# Swapping side chains on a minibinder for a NEW3 domain protein

The target was the alpha-galactosidase NEW3 domain-containing protein from a candidate division WOR-3 bacterium.

Target sequence: MKKFLLFLPIFLFAQLEFYPLSDTIGNIPVDSFVLFKFYLRNTSPINQVYEIKALPYSAPNNWSGILCVKNRCVEIPVPLYDTLRANEFDTTIHLTIYPNNQSGEGIYCLKVKSLNDTTIRDSQFVYIFTTGIKEDNSLVIKKAQKEKRFISIIGSFIFLPKRKGVYFQKGKIVLYY

Starting minibinder: GIREYFDPKTGWNVLEMETSDIANPAIANAFLRMAESIKQEAERKGEQELAQEIQALQILIRRAMRQQ

This is the structural model for those sequences.
Amino acid sequence: MKKFLLFLPIFLFAQLEFYPLSDTIGNIPVDSFVLFKFYLRNTSPINQVYEIKALPYSAPNNWSGILCVKNRCVEIPVPLYDTLRANEFDTTIHLTIYPNNQSGEGIYCLKVKSLNDTTIRDSQFVYIFTTGIKEDNSLVIKKAQKEKRFISIIGSFIFLPKRKGVYFQKGKIVLYY
Amino acid sequence: GIREYFDPKTGWNVLEMETSDIANPAIANAFLRMAESIKQEAERKGEQELAQEIQALQILIRRAMRQQ
Repeated sequence: MKKFLLFLPIFLFAQLEFYPLSDTIGNIPVDSFVLFKFYLRNTSPINQVYEIKALPYSAPNNWSGILCVKNRCVEIPVPLYDTLRANEFDTTIHLTIYPNNQSGEGIYCLKVKSLNDTTIRDSQFVYIFTTGIKEDNSLVIKKAQKEKRFISIIGSFIFLPKRKGVYFQKGKIVLYY
Repeated sequence: GIREYFDPKTGWNVLEMETSDIANPAIANAFLRMAESIKQEAERKGEQELAQEIQALQILIRRAMRQQ
């Protein structure tokens, strides 16, 4: 009897889906930042706890990054954990890279693995290139010192805050709550 | 220095600090502690986006303090 079903399992389902929701290449001034967004789905039939960790694969010494998952943010390479039920997805995952006024090129690896079964894992690479024109304001905080409009924590210019949150205006850090 | 006030234009409370005060550890650390209290209250109220932004801010301030 031929084992027809064995050929079908060879093409079976991944036990997670992990892919970028944004461009994976950033071209930014040394005093700016870039945000990369990701999708994670538990495609297994059981609940999973995923470890999510980002680390520099290659990057200048002064570069830093923040990883956020759901309601938590950490400075990389500190991991975060994401508990997802079967077929549950998470689109809140993002990695923000700051060159901190140091020119160069960076490659970061965002890794996901199941704590329930470490063979269930994946990774995504992001690439950052700094441009040659440097602004006097090297960080979002320094950039806000000259700007009269509000700047959101992601760098958008705003005339008046529309929601509670963190903003930068006229050389001030402003927290609306 | 640190200011706290109510903004009638938005209807929200405000906590603010000059960016130059990052060079003053006493002021910056006081701001970080006040922000932590606000973050914990936001978490209790289910205001998760606010709590996330405050946490990101605290990380950025601590980074800037190390670079002094």

All structures and binding effects here are computed estimates, and none has been tested experimentally.

## Round 1: T19M and L60F

The binder's Thr19, in its first helix, hydrogen-bonded to the target's Gln145 and Gly171, while Leu60, in the third helix, rested on the target's Ile66 and Tyr98. With the starting design as the baseline, T19M and L60F raised predicted affinity, and this variant became the incumbent.

The binder shifted. Met19 kept the backbone bond to the target's Gly171 and lay against Phe168 and Ile173, while Phe60 only grazed Phe168. Methionine plausibly suited that greasy patch, but neither swap was tested alone.

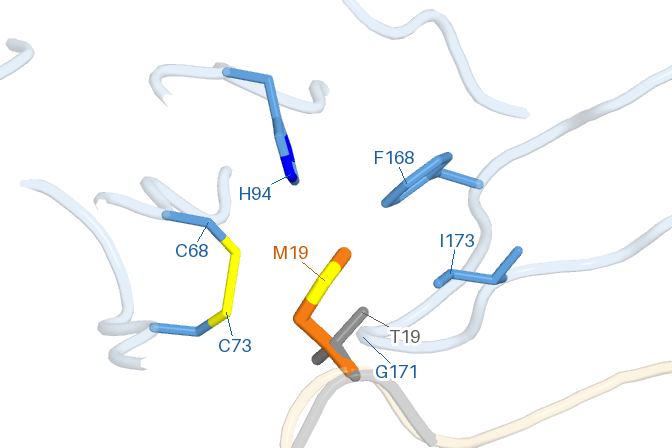
T19M near the target's Phe168, Gly171 and Ile173, with the old side chain gray, the new one orange and target residues blue. Each close-up shows one of several predicted models, with close polar atoms joined by dashes; the discussion ignores those that don't recur across predictions.

## Round 2: M17F, L57N and F60L

Met17, on the binder's second strand, paired backbones with the target's Ile173. Leu57 touched the target's Val166 and Ile173, and Phe60 skimmed Phe168. On a quick computational pass, M17F, L57N and F60L seemed binding-neutral, so the incumbent stayed.

Phe17 preserved the pairing, Asn57 kept the same neighbors, and Leu60 returned to the target's Ile66 and Tyr98. Added packing may have offset the cost of putting a polar amide against hydrophobic residues.

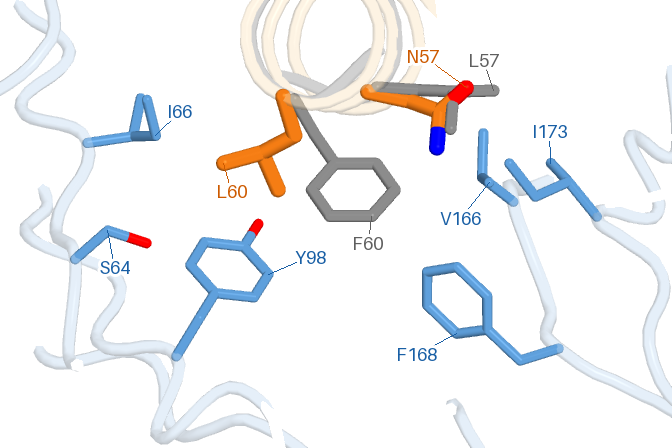
L57N and F60L among the target's Ile66, Tyr98, Val166 and Ile173.

## Round 3: E4D, E53R and F60M

Glu4, on the first strand, brushed the target's Tyr177, as Phe60 did Phe168. Glu53, in the third helix, formed a salt bridge with the target's Arg163 and a hydrogen bond to Val166's backbone. Grafting E4D, E53R and F60M onto the incumbent loosened its predicted grip, and they were dropped.

In a shifted pose, Asp4 bonded to the target's Tyr177 and Met60 met Phe168, but Arg53 lost both polar links. Reversing the charge near the target's arginine was the likeliest cost.

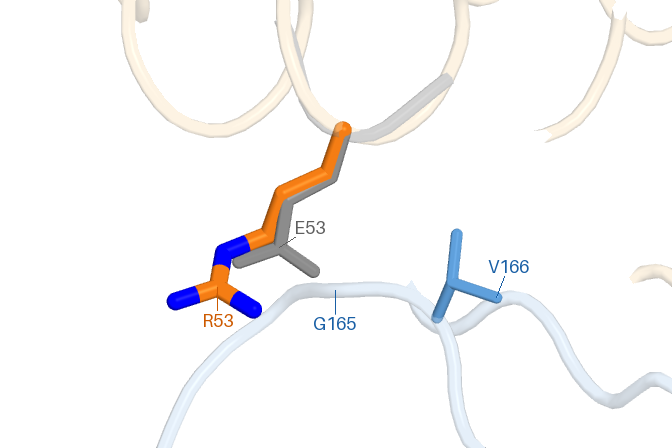
E53R beside the target's Gly165 and Val166.

## Round 4: E4R, M19Q and L50V

Glu4 hardly reached the target's Tyr177, Met19 leaned on Phe168 and Ile173, and Leu50, in the third helix, touched Lys164 and Tyr177. Modeling suggested that, with E4R, M19Q and L50V, the binder gained a great deal of affinity. This became the incumbent.

Arg4 hydrogen-bonded to the target's Tyr177, Gln19 added a bond to Asp31's backbone, and Val50 kept only Lys164. The pose shifted, bringing the binder's Glu49 against the target's His94 and its Gln52 against Cys68 and Thr92. The gain may have come from this reseating as much as from any one side chain.

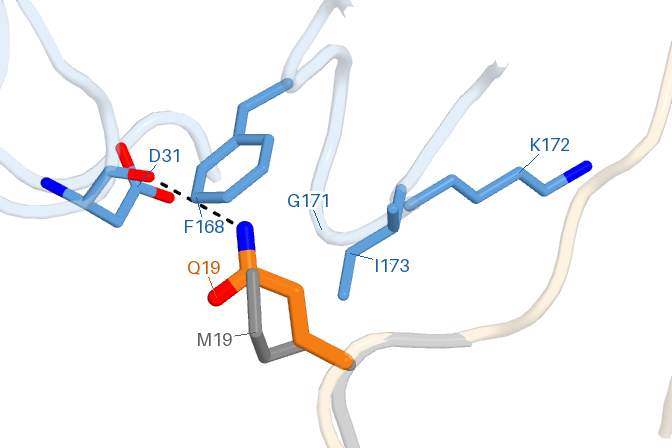
M19Q with the target's Asp31, Gly171, Lys172 and Ile173.

## Round 5: I38M and E53L

Ile38, in the second helix, sat on the target's Leu175 and Tyr177. Glu53 held Arg163 and Val166 and now also touched Leu35. Against the incumbent, I38M and E53L sharply lowered predicted affinity and were discarded.

Met38 kept only the target's Tyr177, and Leu53 lay against Lys164 and Tyr177. Leucine cannot form a salt bridge or a side-chain hydrogen bond, which probably mattered, though packing around the target's Leu175 also thinned.

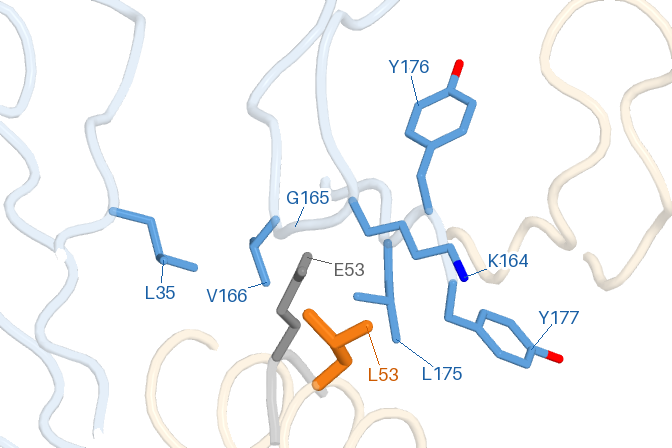
E53L near the target's Lys164, Val166 and Tyr177.

## Round 6: W12Y, Q19A and Q52E

Trp12, on the second strand, covered the target's Pro161 through Lys164 and Tyr176. Gln19 bonded to the target's Asp31 and Gly171, and Gln52, in the third helix, to His94 and the backbones of Lys70 and Thr92. At first look, W12Y, Q19A and Q52E seemed to hurt modeled binding badly, and the incumbent stood.

The binder moved. Tyr12 gained a bond to the target's Lys162 backbone but lost Pro161, Ala19 kept only its backbone bond, and Glu52 had no lasting partner. Weakening several anchors together likely explained the drop.

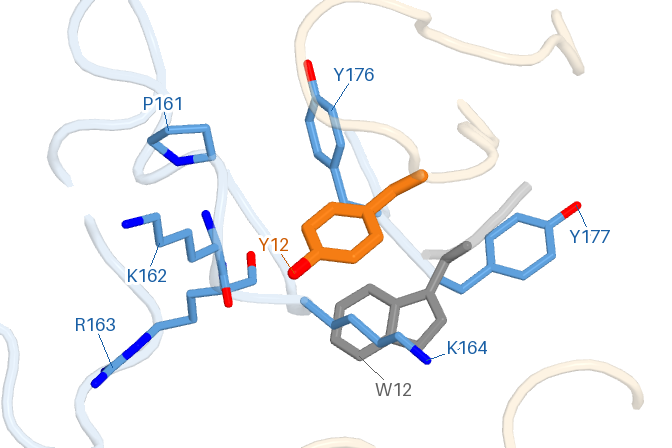
W12Y against the target's Pro161 through Lys164 and Tyr176.

## Round 7: E47V and F60L

Glu47, in the loop before the third helix, formed a salt bridge with the target's Lys164, and Phe60 now contacted Tyr98 and Phe168. Adding E47V and F60L to the incumbent greatly weakened its predicted hold, so neither was kept.

Val47 found no stable contact, and Leu60 just grazed the target's Ile153. F60L had been part of a neutral variant in round 2, so the lost salt bridge may have mattered more, or the ring may have become useful only after the reseating.

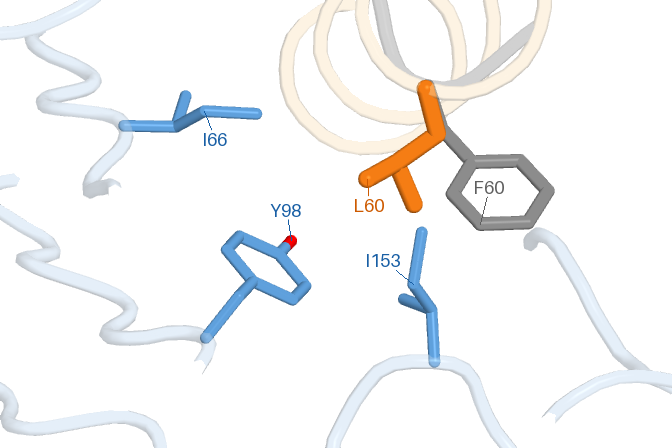
F60L near the target's Ile66, Tyr98 and Ile153.

## Round 8: R4E and E53A

Arg4 hydrogen-bonded to the target's Tyr177, while Glu53 engaged Leu35, Arg163 and Val166. The models indicated that, with R4E and E53A, the binder lost much of its affinity, and the incumbent remained.

Glu4 made no consistent contact, and Ala53 merely touched the target's Val166. The binder's Gln52 also lost Cys68 and its bond to Thr92 on the target, suggesting that Glu53 helped seat the whole helix.

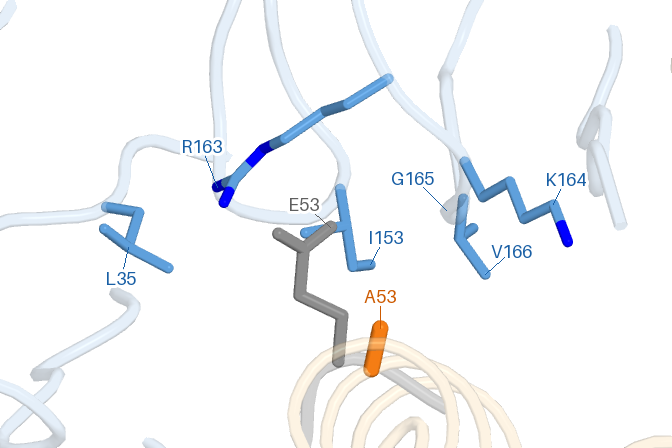
E53A near the target's Leu35, Arg163 and Val166.

## Round 9: E47L, Q55F and A56G

Glu47 paired with the target's Lys164. In the third helix, Gln55 touched the target's Arg72 and bonded to Cys73's backbone, and Ala56 rested on Ile66. Relative to the incumbent, E47L, Q55F and A56G cut predicted affinity steeply and were set aside.

Leu47 scarcely met the target's Lys164, Phe55 touched Cys73 without the hydrogen bond, and Gly56 nearly lost Ile66. Each removed something plausibly useful, and glycine also tends to destabilize helices.

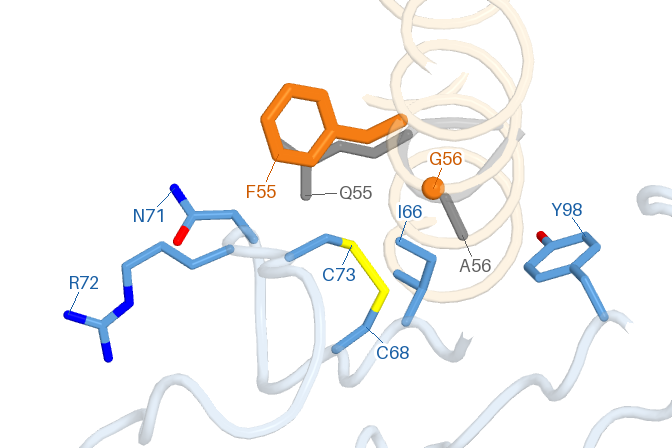
Q55F and A56G facing the target's Ile66, Arg72, Cys73 and Tyr98.

## Round 10: E16R, E49D and E53A

Each of these glutamates formed salt bridges with the target: Glu16, on the second strand, with Lys172; Glu49, in the third helix, with Lys37 and Arg163; and Glu53 with Arg163. A quick prediction for E16R, E49D and E53A pointed to much weaker binding, so the incumbent held.

All those bridges vanished, although the binder's Glu18 picked up the target's Lys172. Asp49 kept its charge but only brushed the target's His94, suggesting that glutamate's extra reach mattered too.

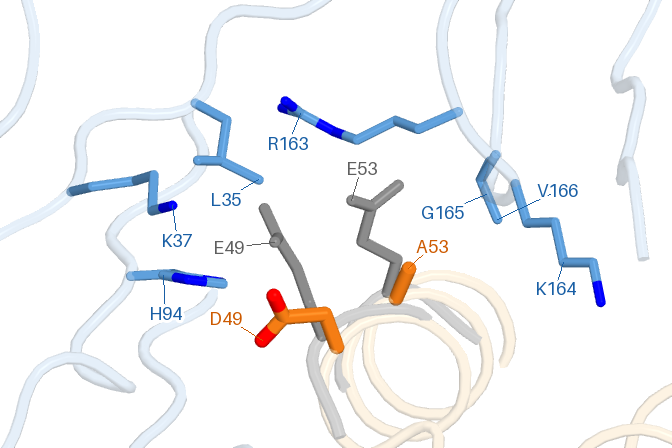
E53A and E49D near the target's Lys37, His94, Arg163 and Val166.

## Round 11: E49R and R63K

Glu49 bridged the target's Lys37 and Arg163. Arg63, late in the third helix, touched the target's Ser64 and paired with Glu75. Grafting on E49R and R63K loosened the incumbent's modeled grip considerably, and both were rejected.

The pose changed, Lys63 had no regular partner, and Arg49 ended up against the target's Arg163. Trading attraction for repulsion was the most plausible problem.

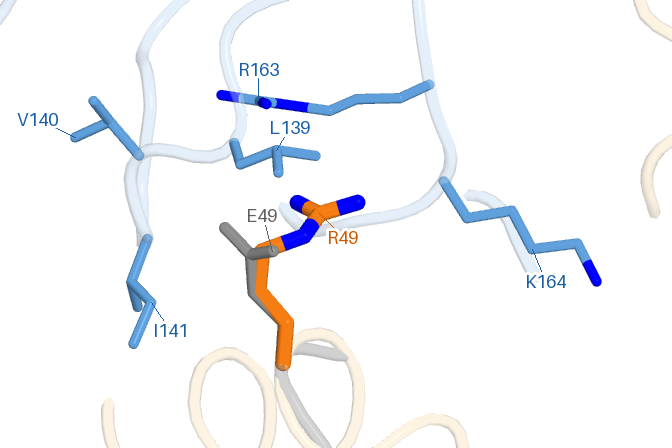
E49R near the target's Arg163 and Lys164.

## Round 12: L15N and Q48I

Leu15, on the second strand, met the target's Leu175 through both backbone and side chain, and Gln48, in the third helix, touched Lys70. Modeling suggested that L15N and Q48I brought a gain in affinity, making this the new incumbent.

Asn15 kept only the backbone pairing, and Ile48 lightly brushed the target's Lys70 and Thr92. The binder also lost Arg4's hydrogen bond and Arg63's salt bridge. The contacts did not explain the improvement.

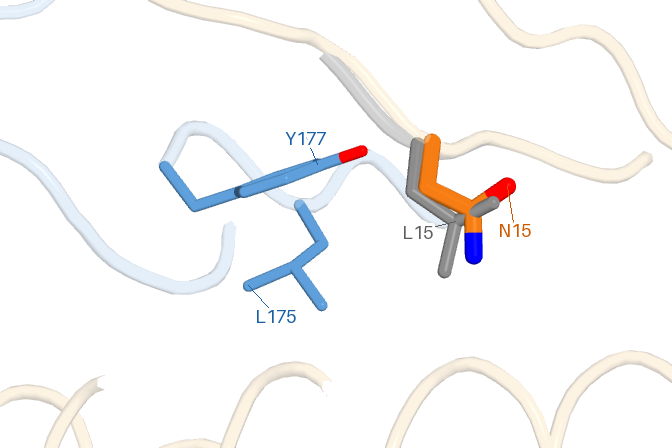
L15N beside the target's Leu175 and Tyr177.

## Round 13: Q19M and F60L

Gln19 bonded to the backbones of the target's Asp31 and Gly171, and Phe60 lay against Tyr98 and Phe168. With the incumbent as the baseline, Q19M and F60L lowered predicted affinity by a wide margin and were not kept.

Met19 gained the target's Phe168 but lost Asp31, and Leu60 traded Phe168 for Ile66. The binder's Glu49 also lost the target's Lys37 and His94. Methionine had been part of round 1's gain, but glutamine and phenylalanine together apparently supported this pose better.

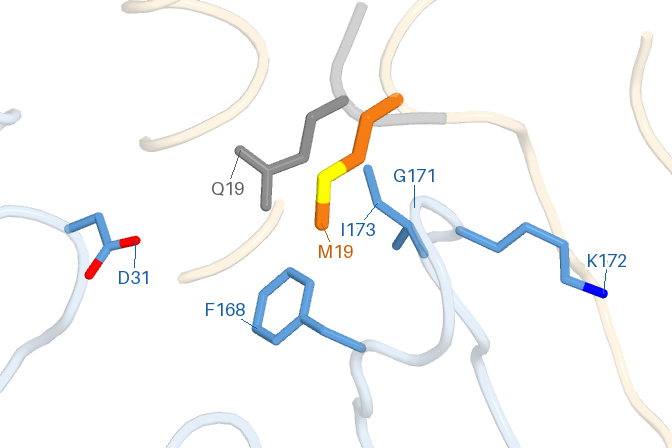
Q19M among the target's Asp31, Phe168, Gly171 and Ile173.

## Round 14: N13P and F60Y

Asn13, on the second strand, paired backbones with the target's Tyr177, while Phe60 touched Tyr98 and Phe168. On a quick pass, N13P and F60Y seemed to hurt computed binding, leaving the incumbent in place.

Both new residues kept those contacts, but the binder's Thr10 and Trp12 slipped off the target's Pro161. Proline may have distorted the neighboring turn, though a cost from tyrosine's hydroxyl could not be excluded.

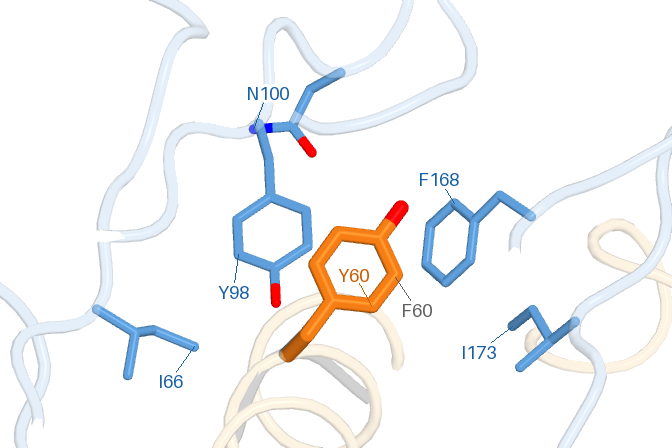
F60Y with the target's Tyr98 and Phe168.

## Round 15: T10D, N15K and E53F

Thr10, in the loop between the strands, touched the target's Pro161. Asn15 paired with the target's Leu175, and Glu53 held Arg163 and Val166. Putting T10D, N15K and E53F into the incumbent severely weakened its predicted grip, and they were abandoned.

The variant could not be placed reliably on the target, so its contacts were unknown. Losing Glu53 fit earlier setbacks, but any of these swaps could have contributed.

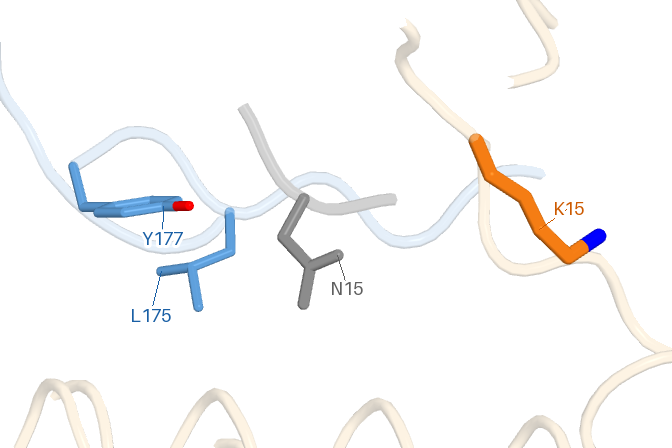
N15K near the target's Leu175 and Tyr177, with the variant laid onto the earlier design's pose.

## Round 16: N15L and A56T

Asn15 made only its backbone link to the target's Leu175, and Ala56 sat against Ile66. In the models, the binder lost affinity upon N15L and A56T, so the incumbent stayed.

Leu15 regained side-chain contact with the target's Leu175, and Thr56 reached Thr96 and Tyr98 as well as Ile66. However, the binder's Gln55 lost its bond to the target's Cys73. Branched threonine may have crowded the helix, or undoing L15N may have been the cost.

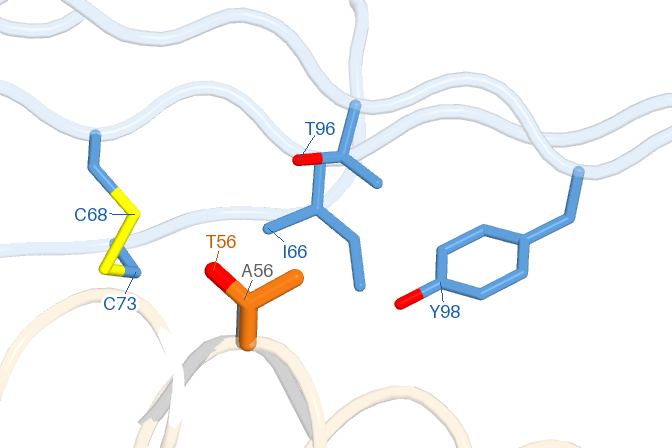
A56T near the target's Ile66, Thr96 and Tyr98.

## Round 17: F31L and I54L

Phe31, in the second helix, touched the target's Ile173, and Ile54, in the third, touched Leu175. Compared with the incumbent, F31L and I54L greatly reduced predicted affinity and were dropped.

Leu31 left the target's Ile173 and only skimmed Leu175, while Leu54 moved to Val166. Both positions remained hydrophobic, so side-chain shape probably mattered here.

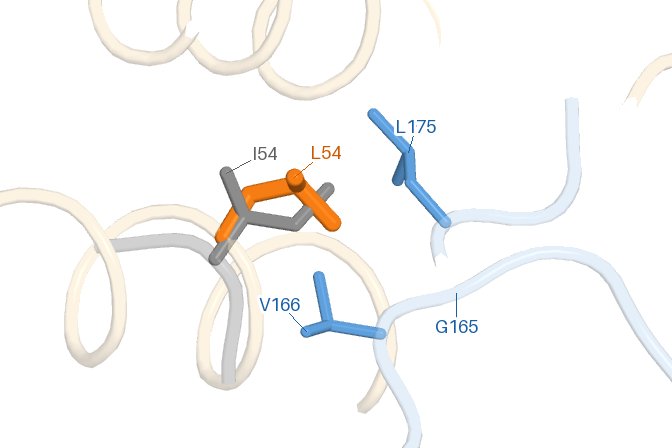
I54L near the target's Val166 and Leu175.

## Round 18: E18D and Q52E

Glu18, on the second strand, lay along the target's Lys172, and Gln52 hydrogen-bonded to Lys70, Thr92 and His94. A quick look at E18D and Q52E suggested much poorer predicted binding, and the incumbent was retained.

The shorter Asp18 hardly reached the target's Lys172, and Glu52 touched His94 without any of those bonds. Glutamine's amide can donate hydrogen bonds to backbone carbonyls whereas a charged glutamate cannot, which would also fit round 6.

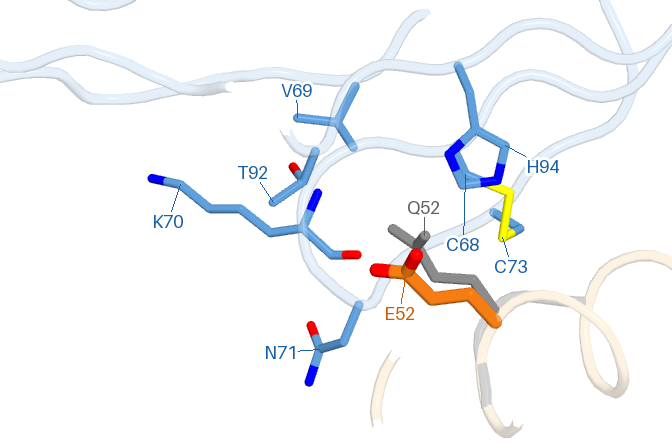
Q52E among the target's Cys68, Lys70, Thr92 and His94.

## What this target wants from a binder

The best design came from round 12. It carried E4R, L15N, T19Q, Q48I, L50V and L60F, and was predicted to bind far better than the start, with a confidently modeled interface.

Final sequence: GIRRYFDPKTGWNVNEMEQSDIANPAIANAFLRMAESIKQEAERKGEIEVAQEIQALQIFIRRAMRQQ

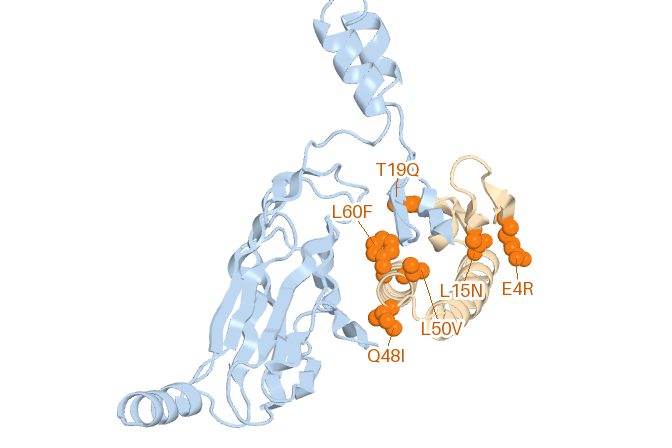
The final complex, with the target pale blue, the binder pale orange and side chains that differ from the start as orange spheres.

Because swaps always came in groups, preferences at single positions remain inferences. The predictions favor a binder strand that pairs through residues 13, 15 and 17 with the target's Tyr177, Leu175 and Ile173. At its ends, they favor Trp12 over the target's Pro161 loop and Gln19 reaching for Asp31's backbone.

They also favor glutamates at binder positions 47, 49 and 53, facing the target's Lys164, Lys37 and Arg163, and probably at 16, facing Lys172. Every variant that replaced Glu53 fared worse. Along the same helix, they favor hydrogen-bonding glutamines at 52 and 55, a small alanine at 56, and Phe60 against the target's Tyr98 and Phe168, with the binder's Phe31 and Ile54 covering the target's Ile173 and Leu175.

The models argue against removing or reversing those negative charges, shortening Glu49, placing an acid at 52, or assuming that one hydrophobic shape can stand in for another. Extra contacts alone were no guarantee of better predicted binding.